The binder covers a mostly helical face of a Cyanophyceae isopropylmalate/homocitrate/citramalate synthase, where aromatic and aliphatic side chains lie among polar and charged ones.

Target: MITKDNFLCPRSRYYGQFTPDNLLFNDNLQEFANRVGYIASLETGGKISPEDSYEQIKALWTKFESASQQLHIAEQTP

Starting binder, a three-helix minibinder of 77 residues: MSSSSSEEEKELKKKLEEFLEKAKILEEIAREFGDEEFAERIKSHTKKIKKKYGLEFDIKSHHVHLRIFLARIKALQ

Predicted complex (target, then binder):
Amino acid sequence: MITKDNFLCPRSRYYGQFTPDNLLFNDNLQEFANRVGYIASLETGGKISPEDSYEQIKALWTKFESASQQLHIAEQTP
Amino acid sequence: MSSSSSEEEKELKKKLEEFLEKAKILEEIAREFGDEEFAERIKSHTKKIKKKYGLEFDIKSHHVHLRIFLARIKALQ
Repeated sequence: MITKDNFLCPRSRYYGQFTPDNLLFNDNLQEFANRVGYIASLETGGKISPEDSYEQIKALWTKFESASQQLHIAEQTP
Repeated sequence: MSSSSSEEEKELKKKLEEFLEKAKILEEIAREFGDEEFAERIKSHTKKIKKKYGLEFDIKSHHVHLRIFLARIKALQ
């Protein structure tokens, strides 16, 4: 009736820091942070319009969101 | 000596906290542009990230350039 596989369910949330997905996600976080900061500073300095800055930030978020989904950041693979 | 895993976890958590602070401001910026769909995408995606990593989001610090950007957009309204 009870299987060993079901007993391992609580361990599915175990999270090793040194997974390939986490390393790539960490890199993506850094890239996003750097690029958003740069775009915002260009807008603050009057080098690009608010509308242009927003469109670039939106594009960056979309790329980051897609990369995060491909890395299974929202869930663990069974 | 054998602390690389712990140090990498601390680095990831720090970057995630900084990301979540920026994401909160970007959500506000999107709402000021009238882009409610994008604002909800930001909120939803960050919620998934916070759930995966068990993070408590603390917004004590902020990104000065994004805050200035938000203020300029509000002035254009």

Structures here are predicted, and every verdict on binding is inferred from them rather than measured. Each trial alters the parent, the best design so far. Swaps are in the binder; residues with three-letter names are the target's unless marked otherwise.

Q: L16F changes a contact with Phe25 and Leu29, K52Y one with Ile73, and F69A one with Glu43, Pro50, Ser53 and Ile57. Beneficial, detrimental or neutral?

A: Predicted to be very detrimental. No reliable pose emerges. Alanine may leave a hollow where the ring sat, though the added aromatics could also interfere.

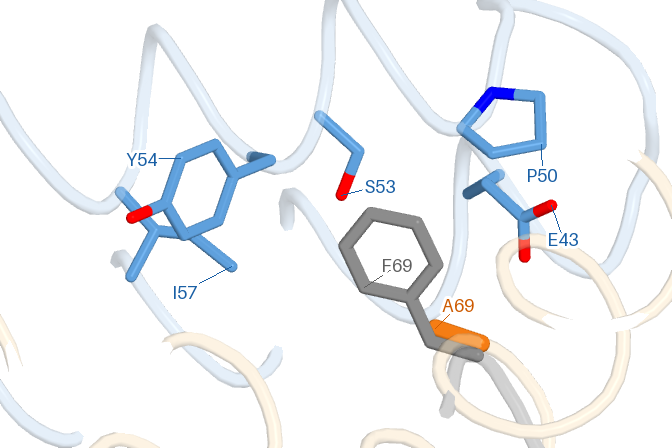
F69A near Glu43, Pro50 and Ile57, with the old side chain gray, the new one orange and target residues blue. The close-ups each come from a single predicted structure, whose polar contacts are dashed; the text counts only contacts that most of the models share.

Q: L12H, L26E, K48P and K52I replace residues touching, respectively, Asn26, the Phe32/Ile57 patch, Ala74 and Ile73. True or false: variant and parent bind about equally?

A: False; predicted binding is far worse, with no dependable placement. Charge on a nonpolar patch and proline within helix 2 are both plausible causes.

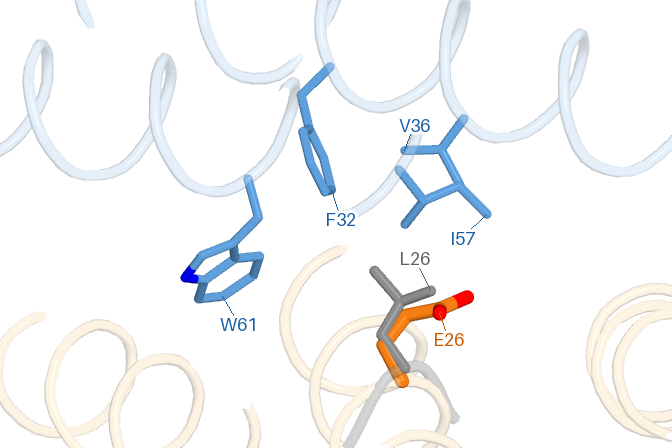
L26E near Phe32 and Ile57.

Q: L16K alters packing against Phe25 and Leu29, R41K a Thr62 hydrogen bond and Glu65 salt bridge, and L66A a Val36 contact. Good idea or bad?

A: Bad; predicted binding drops sharply. Lysine 16 keeps the packing and hydrogen-bonds to Asn26, but lysine 41 loses arginine's bonds and alanine leaves Val36. Both probably lack reach.

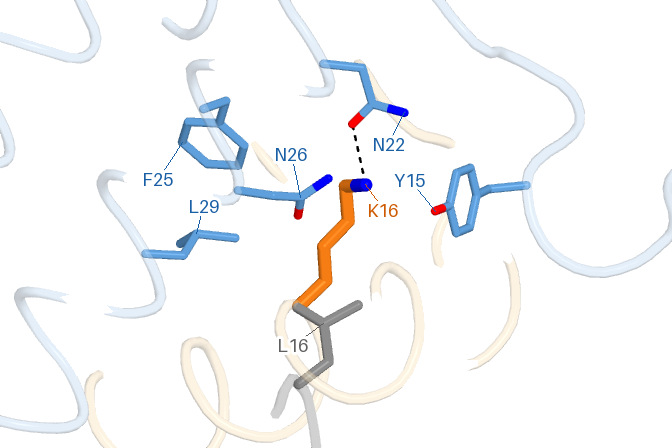
L16K near Phe25, Asn26 and Leu29.

Q: E9D sits against Gln17, F38V against Lys58 and Trp61, K52V against Ile73, and R72W replaces a salt bridge to Glu43. Weaker or stronger partner?

A: Weaker, the prediction suggests. Valine 52 adds Gln76, but aspartate only grazes Gln17, valine 38 loses Trp61, and tryptophan finds no lasting partner. The losses seem to outweigh the gain.

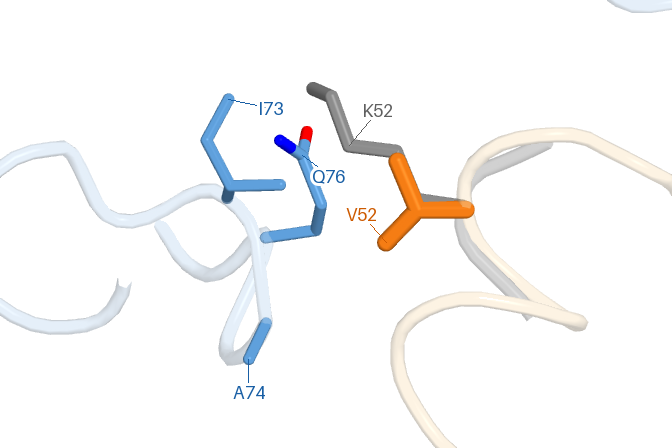
K52V near Ile73 and Gln76.

Q: F19Y alters a ring among Leu29, Phe32, Trp61 and Phe64, and D35N bonds to Tyr54 and Lys58. K48F and K52D border Ala74 and Ile73. Stronger binder, weaker binder or no change?

A: A much weaker binder in prediction, without a trustworthy pose. A hydroxyl in a greasy pocket could be costly, as could losing the charge opposite Lys58.

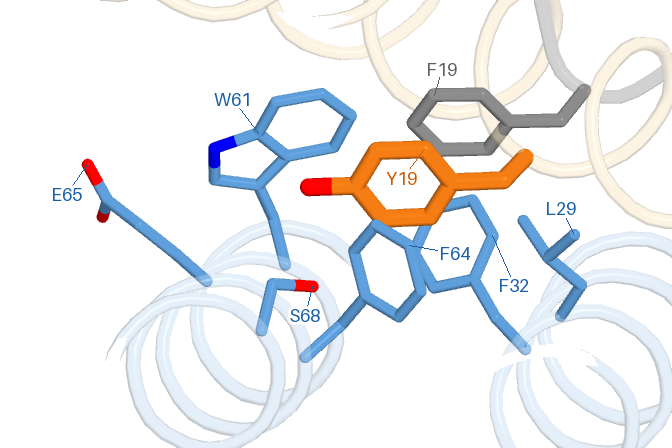
F19Y near Leu29, Phe32, Trp61 and Phe64.

Q: K15R changes contacts with Asn26 and Gln30, F69L the packing around Pro50 and Ile57, and R72H the Glu43 salt bridge. Does this enhance binding?

A: Yes, predicted binding improves, and this becomes the parent. Arginine hydrogen-bonds to Gln30. Leucine gives up Ile57 but keeps Glu43, Pro50 and Ser53, while histidine hydrogen-bonds to Glu43 and adds Pro50. The smaller pair may fit better together, though no swap is tested alone.

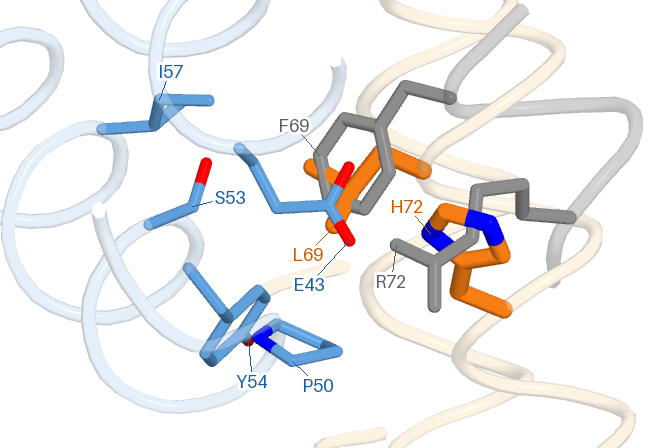
F69L and R72H near Glu43, Pro50 and Ser53.

Q: L16I sits at Phe25 and Leu29, F33M at Glu51 and Tyr54, and K48I at Ala74. H45L replaces a histidine lying against Trp61, Phe64, Glu65 and Ala74 and bonded to Ser68. Beneficial, detrimental or neutral?

A: Beneficial in prediction, so all four swaps join the parent. Isoleucine 16 keeps Phe25, methionine keeps Tyr54, and isoleucine 48 adds Gln76. Leucine retains Trp61, Phe64 and Glu65; nonpolar packing beside those rings may repay the lost hydrogen bond.

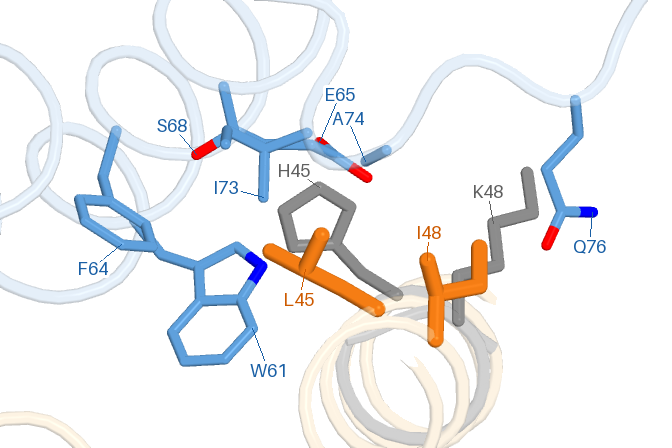
H45L and K48I near Trp61, Phe64, Ala74 and Gln76.

Q: A23T and I42V both face Trp61, and L69P faces Glu43, Pro50 and Ser53. True or false: binding stays about equal?

A: False; the variant is predicted to bind far worse. Threonine and valine still meet Trp61, but proline loses contact and the binder shifts. Proline likely distorts helix 3.

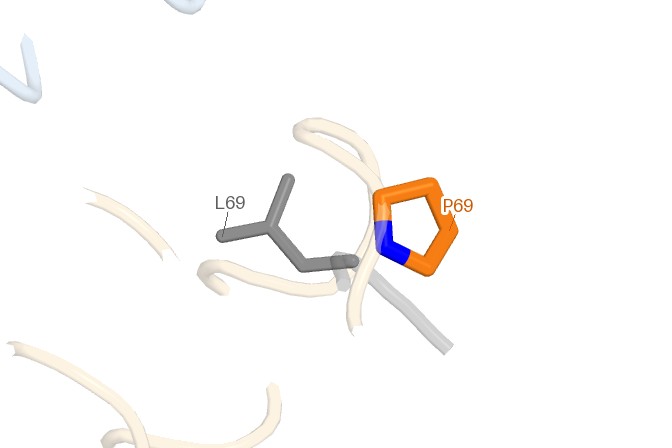
L69P, with no target residue near enough to draw.

Q: K22E lies against Ala33, F38V against Tyr54, Lys58 and Trp61, and H63Y replaces a loop residue brushing Gly37. Good idea or bad?

A: Bad; predicted binding collapses and the pose is uncertain. Valine again may be too small at 38, but its milder earlier result suggests the other swaps or the changed parent matter too.

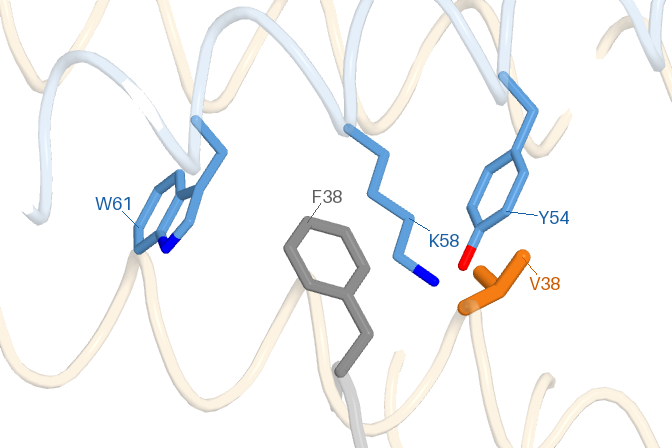
F38V near Tyr54, Lys58 and Trp61.

Q: M33N changes a Tyr54 contact, F38K the packing across Tyr54, Lys58 and Trp61, and L45D that across Trp61, Phe64 and Glu65. Weaker or stronger?

A: Far weaker, by prediction, with no settled pose. Nonpolar cover disappears, and like charges probably meet: lysine beside Lys58, aspartate beside Glu65.

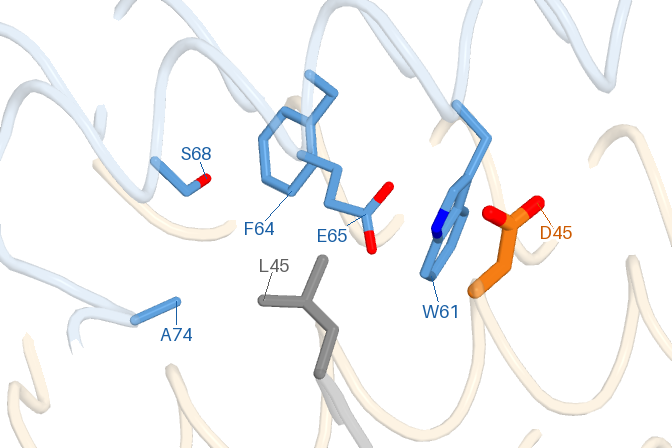
L45D near Trp61, Phe64 and Glu65.

Q: F19Y, A23F and F38E all replace residues touching Trp61, with position 19 also meeting Phe32 and position 38 Lys58. Stronger, weaker or unchanged?

A: Predicted to be much weaker, and the binder cannot be placed reliably. A ring at 23 may crowd Trp61, while the other swaps bring polarity to it.

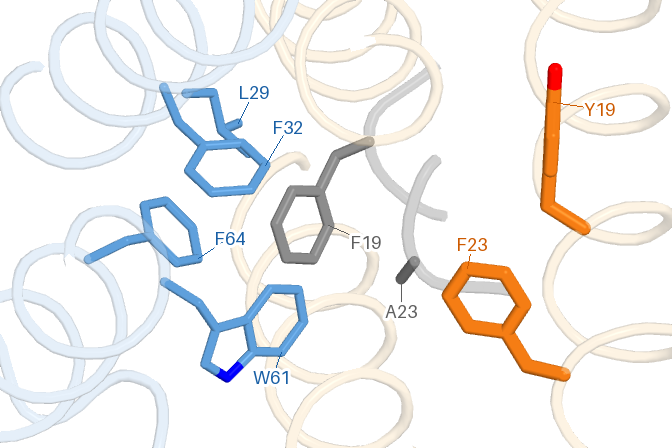
F19Y and A23F near Phe32 and Trp61.

Q: E8K changes a Phe18 contact, F19Y the ring beside Phe32 and Trp61, and R41T the bonds to Thr62 and Glu65. Does this enhance binding?

A: No, predicted binding falls steeply. Lysine and tyrosine keep their neighbors, but threonine loses arginine's bonds, and binder Ala23 and Leu26 leave Trp61. Every F19Y variant fares badly, implicating the hydroxyl without isolating it.

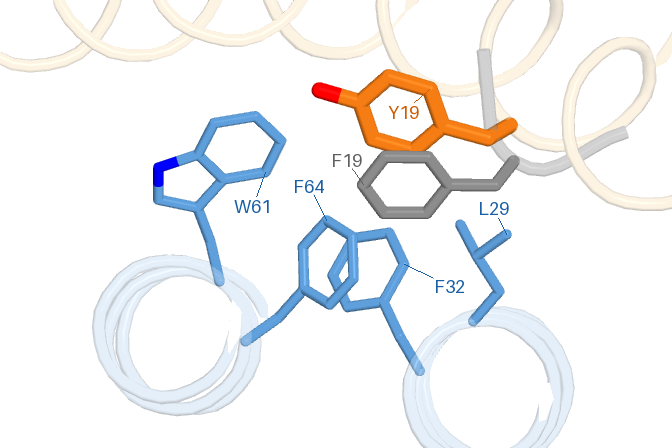
F19Y near Leu29, Phe32, Trp61 and Phe64.

Q: E8Q sits at Phe18, I48L at Ala74 and Gln76, and K52A at Ile73. Y53M replaces a ring against Phe25, hydrogen-bonded to Asn22. Beneficial, detrimental or neutral?

A: Detrimental in prediction. Glutamine and methionine lose steady contact, while leucine and alanine touch only Ala74. This end of the interface probably loosens.

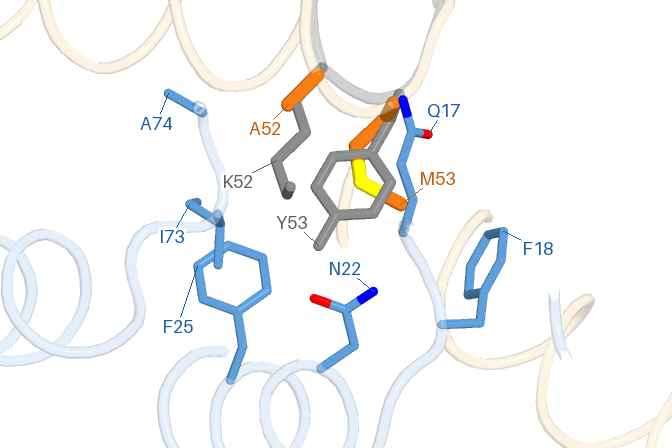
Y53M and K52A near Asn22, Phe25 and Ile73.

Q: M33V faces Tyr54, I42L Trp61, Y53F Asn22 and Phe25, and L66R Val36. True or false: variant and parent bind about equally?

A: False; modelled binding is far worse. The first three keep their partners, but phenylalanine cannot hydrogen-bond to Asn22. Arginine leaves Val36, likely a poor neighbor for a charge.

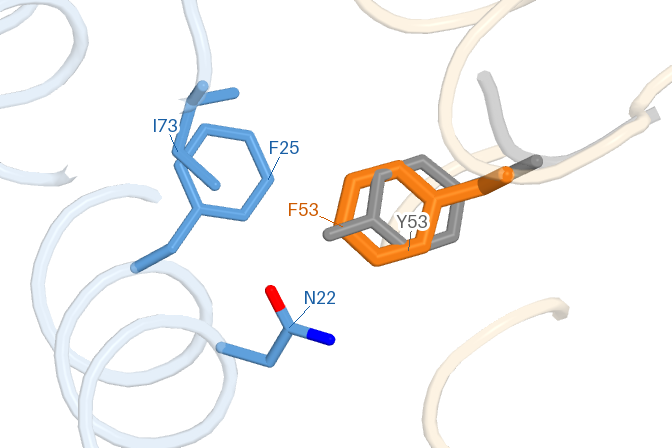
Y53F near Asn22 and Phe25.

Q: R41Y changes the bonds to Thr62 and Glu65, L45I the packing on Trp61, Phe64 and Glu65, and H72N contacts with Glu43 and Pro50. Good idea or bad?

A: Bad; predicted binding drops. Asparagine preserves histidine's contacts. Tyrosine hydrogen-bonds to Glu65 but loses the salt bridge and Thr62, and isoleucine misses Phe64; either loss could account for it.

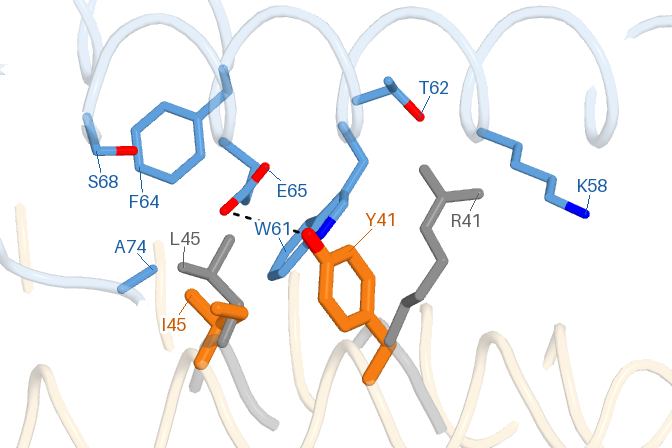
L45I and R41Y near Thr62, Phe64 and Glu65.

Q: L12D sits at Asn22 and Asn26, L45Y at Trp61, Phe64 and Glu65, and L69E at Glu43, Pro50 and Ser53. Weaker or stronger?

A: Much weaker, as modelled. Tyrosine adds a Ser68 hydrogen bond, but both acids lose their packing and the binder moves. Glutamate is plausibly repelled by Glu43.

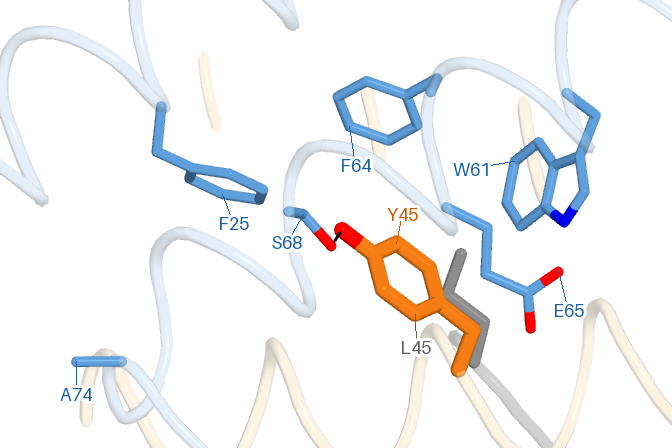
L45Y near Trp61, Phe64 and Ser68.

Q: M1L changes a tip with no stable target contact, A23Q a contact with Trp61, and L66M one with Val36. Stronger, weaker or unchanged?

A: A weaker binder in prediction. The tip stays free, and methionine keeps Val36. Glutamine hydrogen-bonds to Trp61, but binder Phe19 loses that ring and binder Arg41 loses Thr62, suggesting crowding.

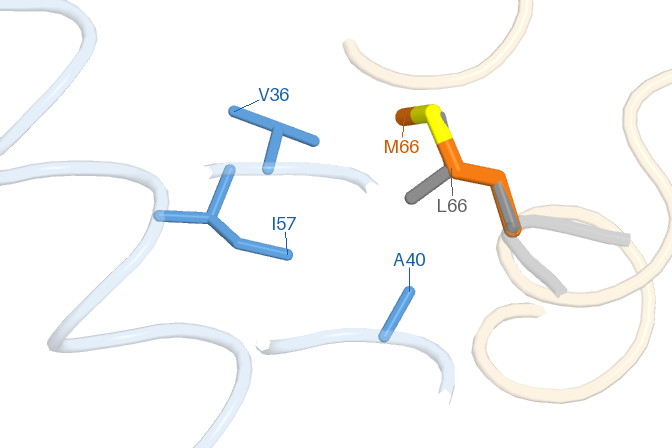
L66M near Val36, Ala40 and Ile57.

The best design carries K15R, L16I, F33M, H45L, K48I, F69L and R72H, and is predicted to bind far better than the start, with a confidently modelled interface.

Final binder: MSSSSSEEEKELKKRIEEFLEKAKILEEIAREMGDEEFAERIKSLTKIIKKKYGLEFDIKSHHVHLRILLAHIKALQ

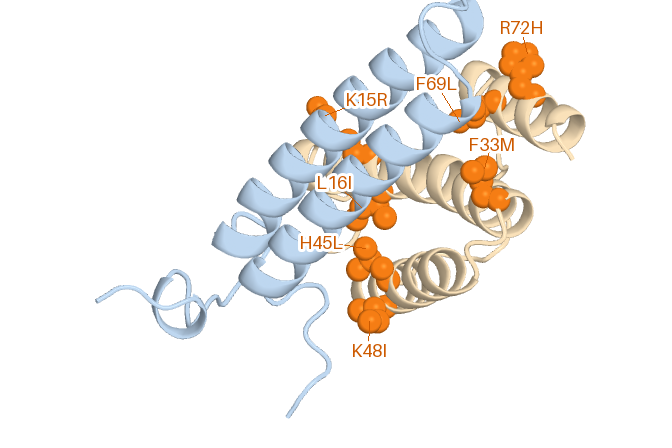
The final complex, with the target pale blue, the binder pale orange and changed side chains as orange spheres.

The predictions favor nonpolar cover around the target's Trp61, supplied by binder Phe19, Leu26, Phe38, Ile42 and Leu45, with small binder Ala23 leaving room. They favor aliphatic side chains at binder positions 16, 33, 48, 66 and 69, facing Phe25, Tyr54, Ala74, Val36 and Pro50 respectively.

Around that core, the favored polar pairs are binder Arg15 with Asn26 and Gln30, binder Asp35 with Tyr54 and Lys58, binder Arg41 with Thr62 and Glu65, binder Tyr53 with Asn22, and binder His72 with Glu43.

They disfavor charges at the nonpolar sites, helix prolines, tyrosine at 19, larger residues at 23, and giving up the ring at 38 or arginine at 41. Because swaps always come in groups, each preference remains an inference.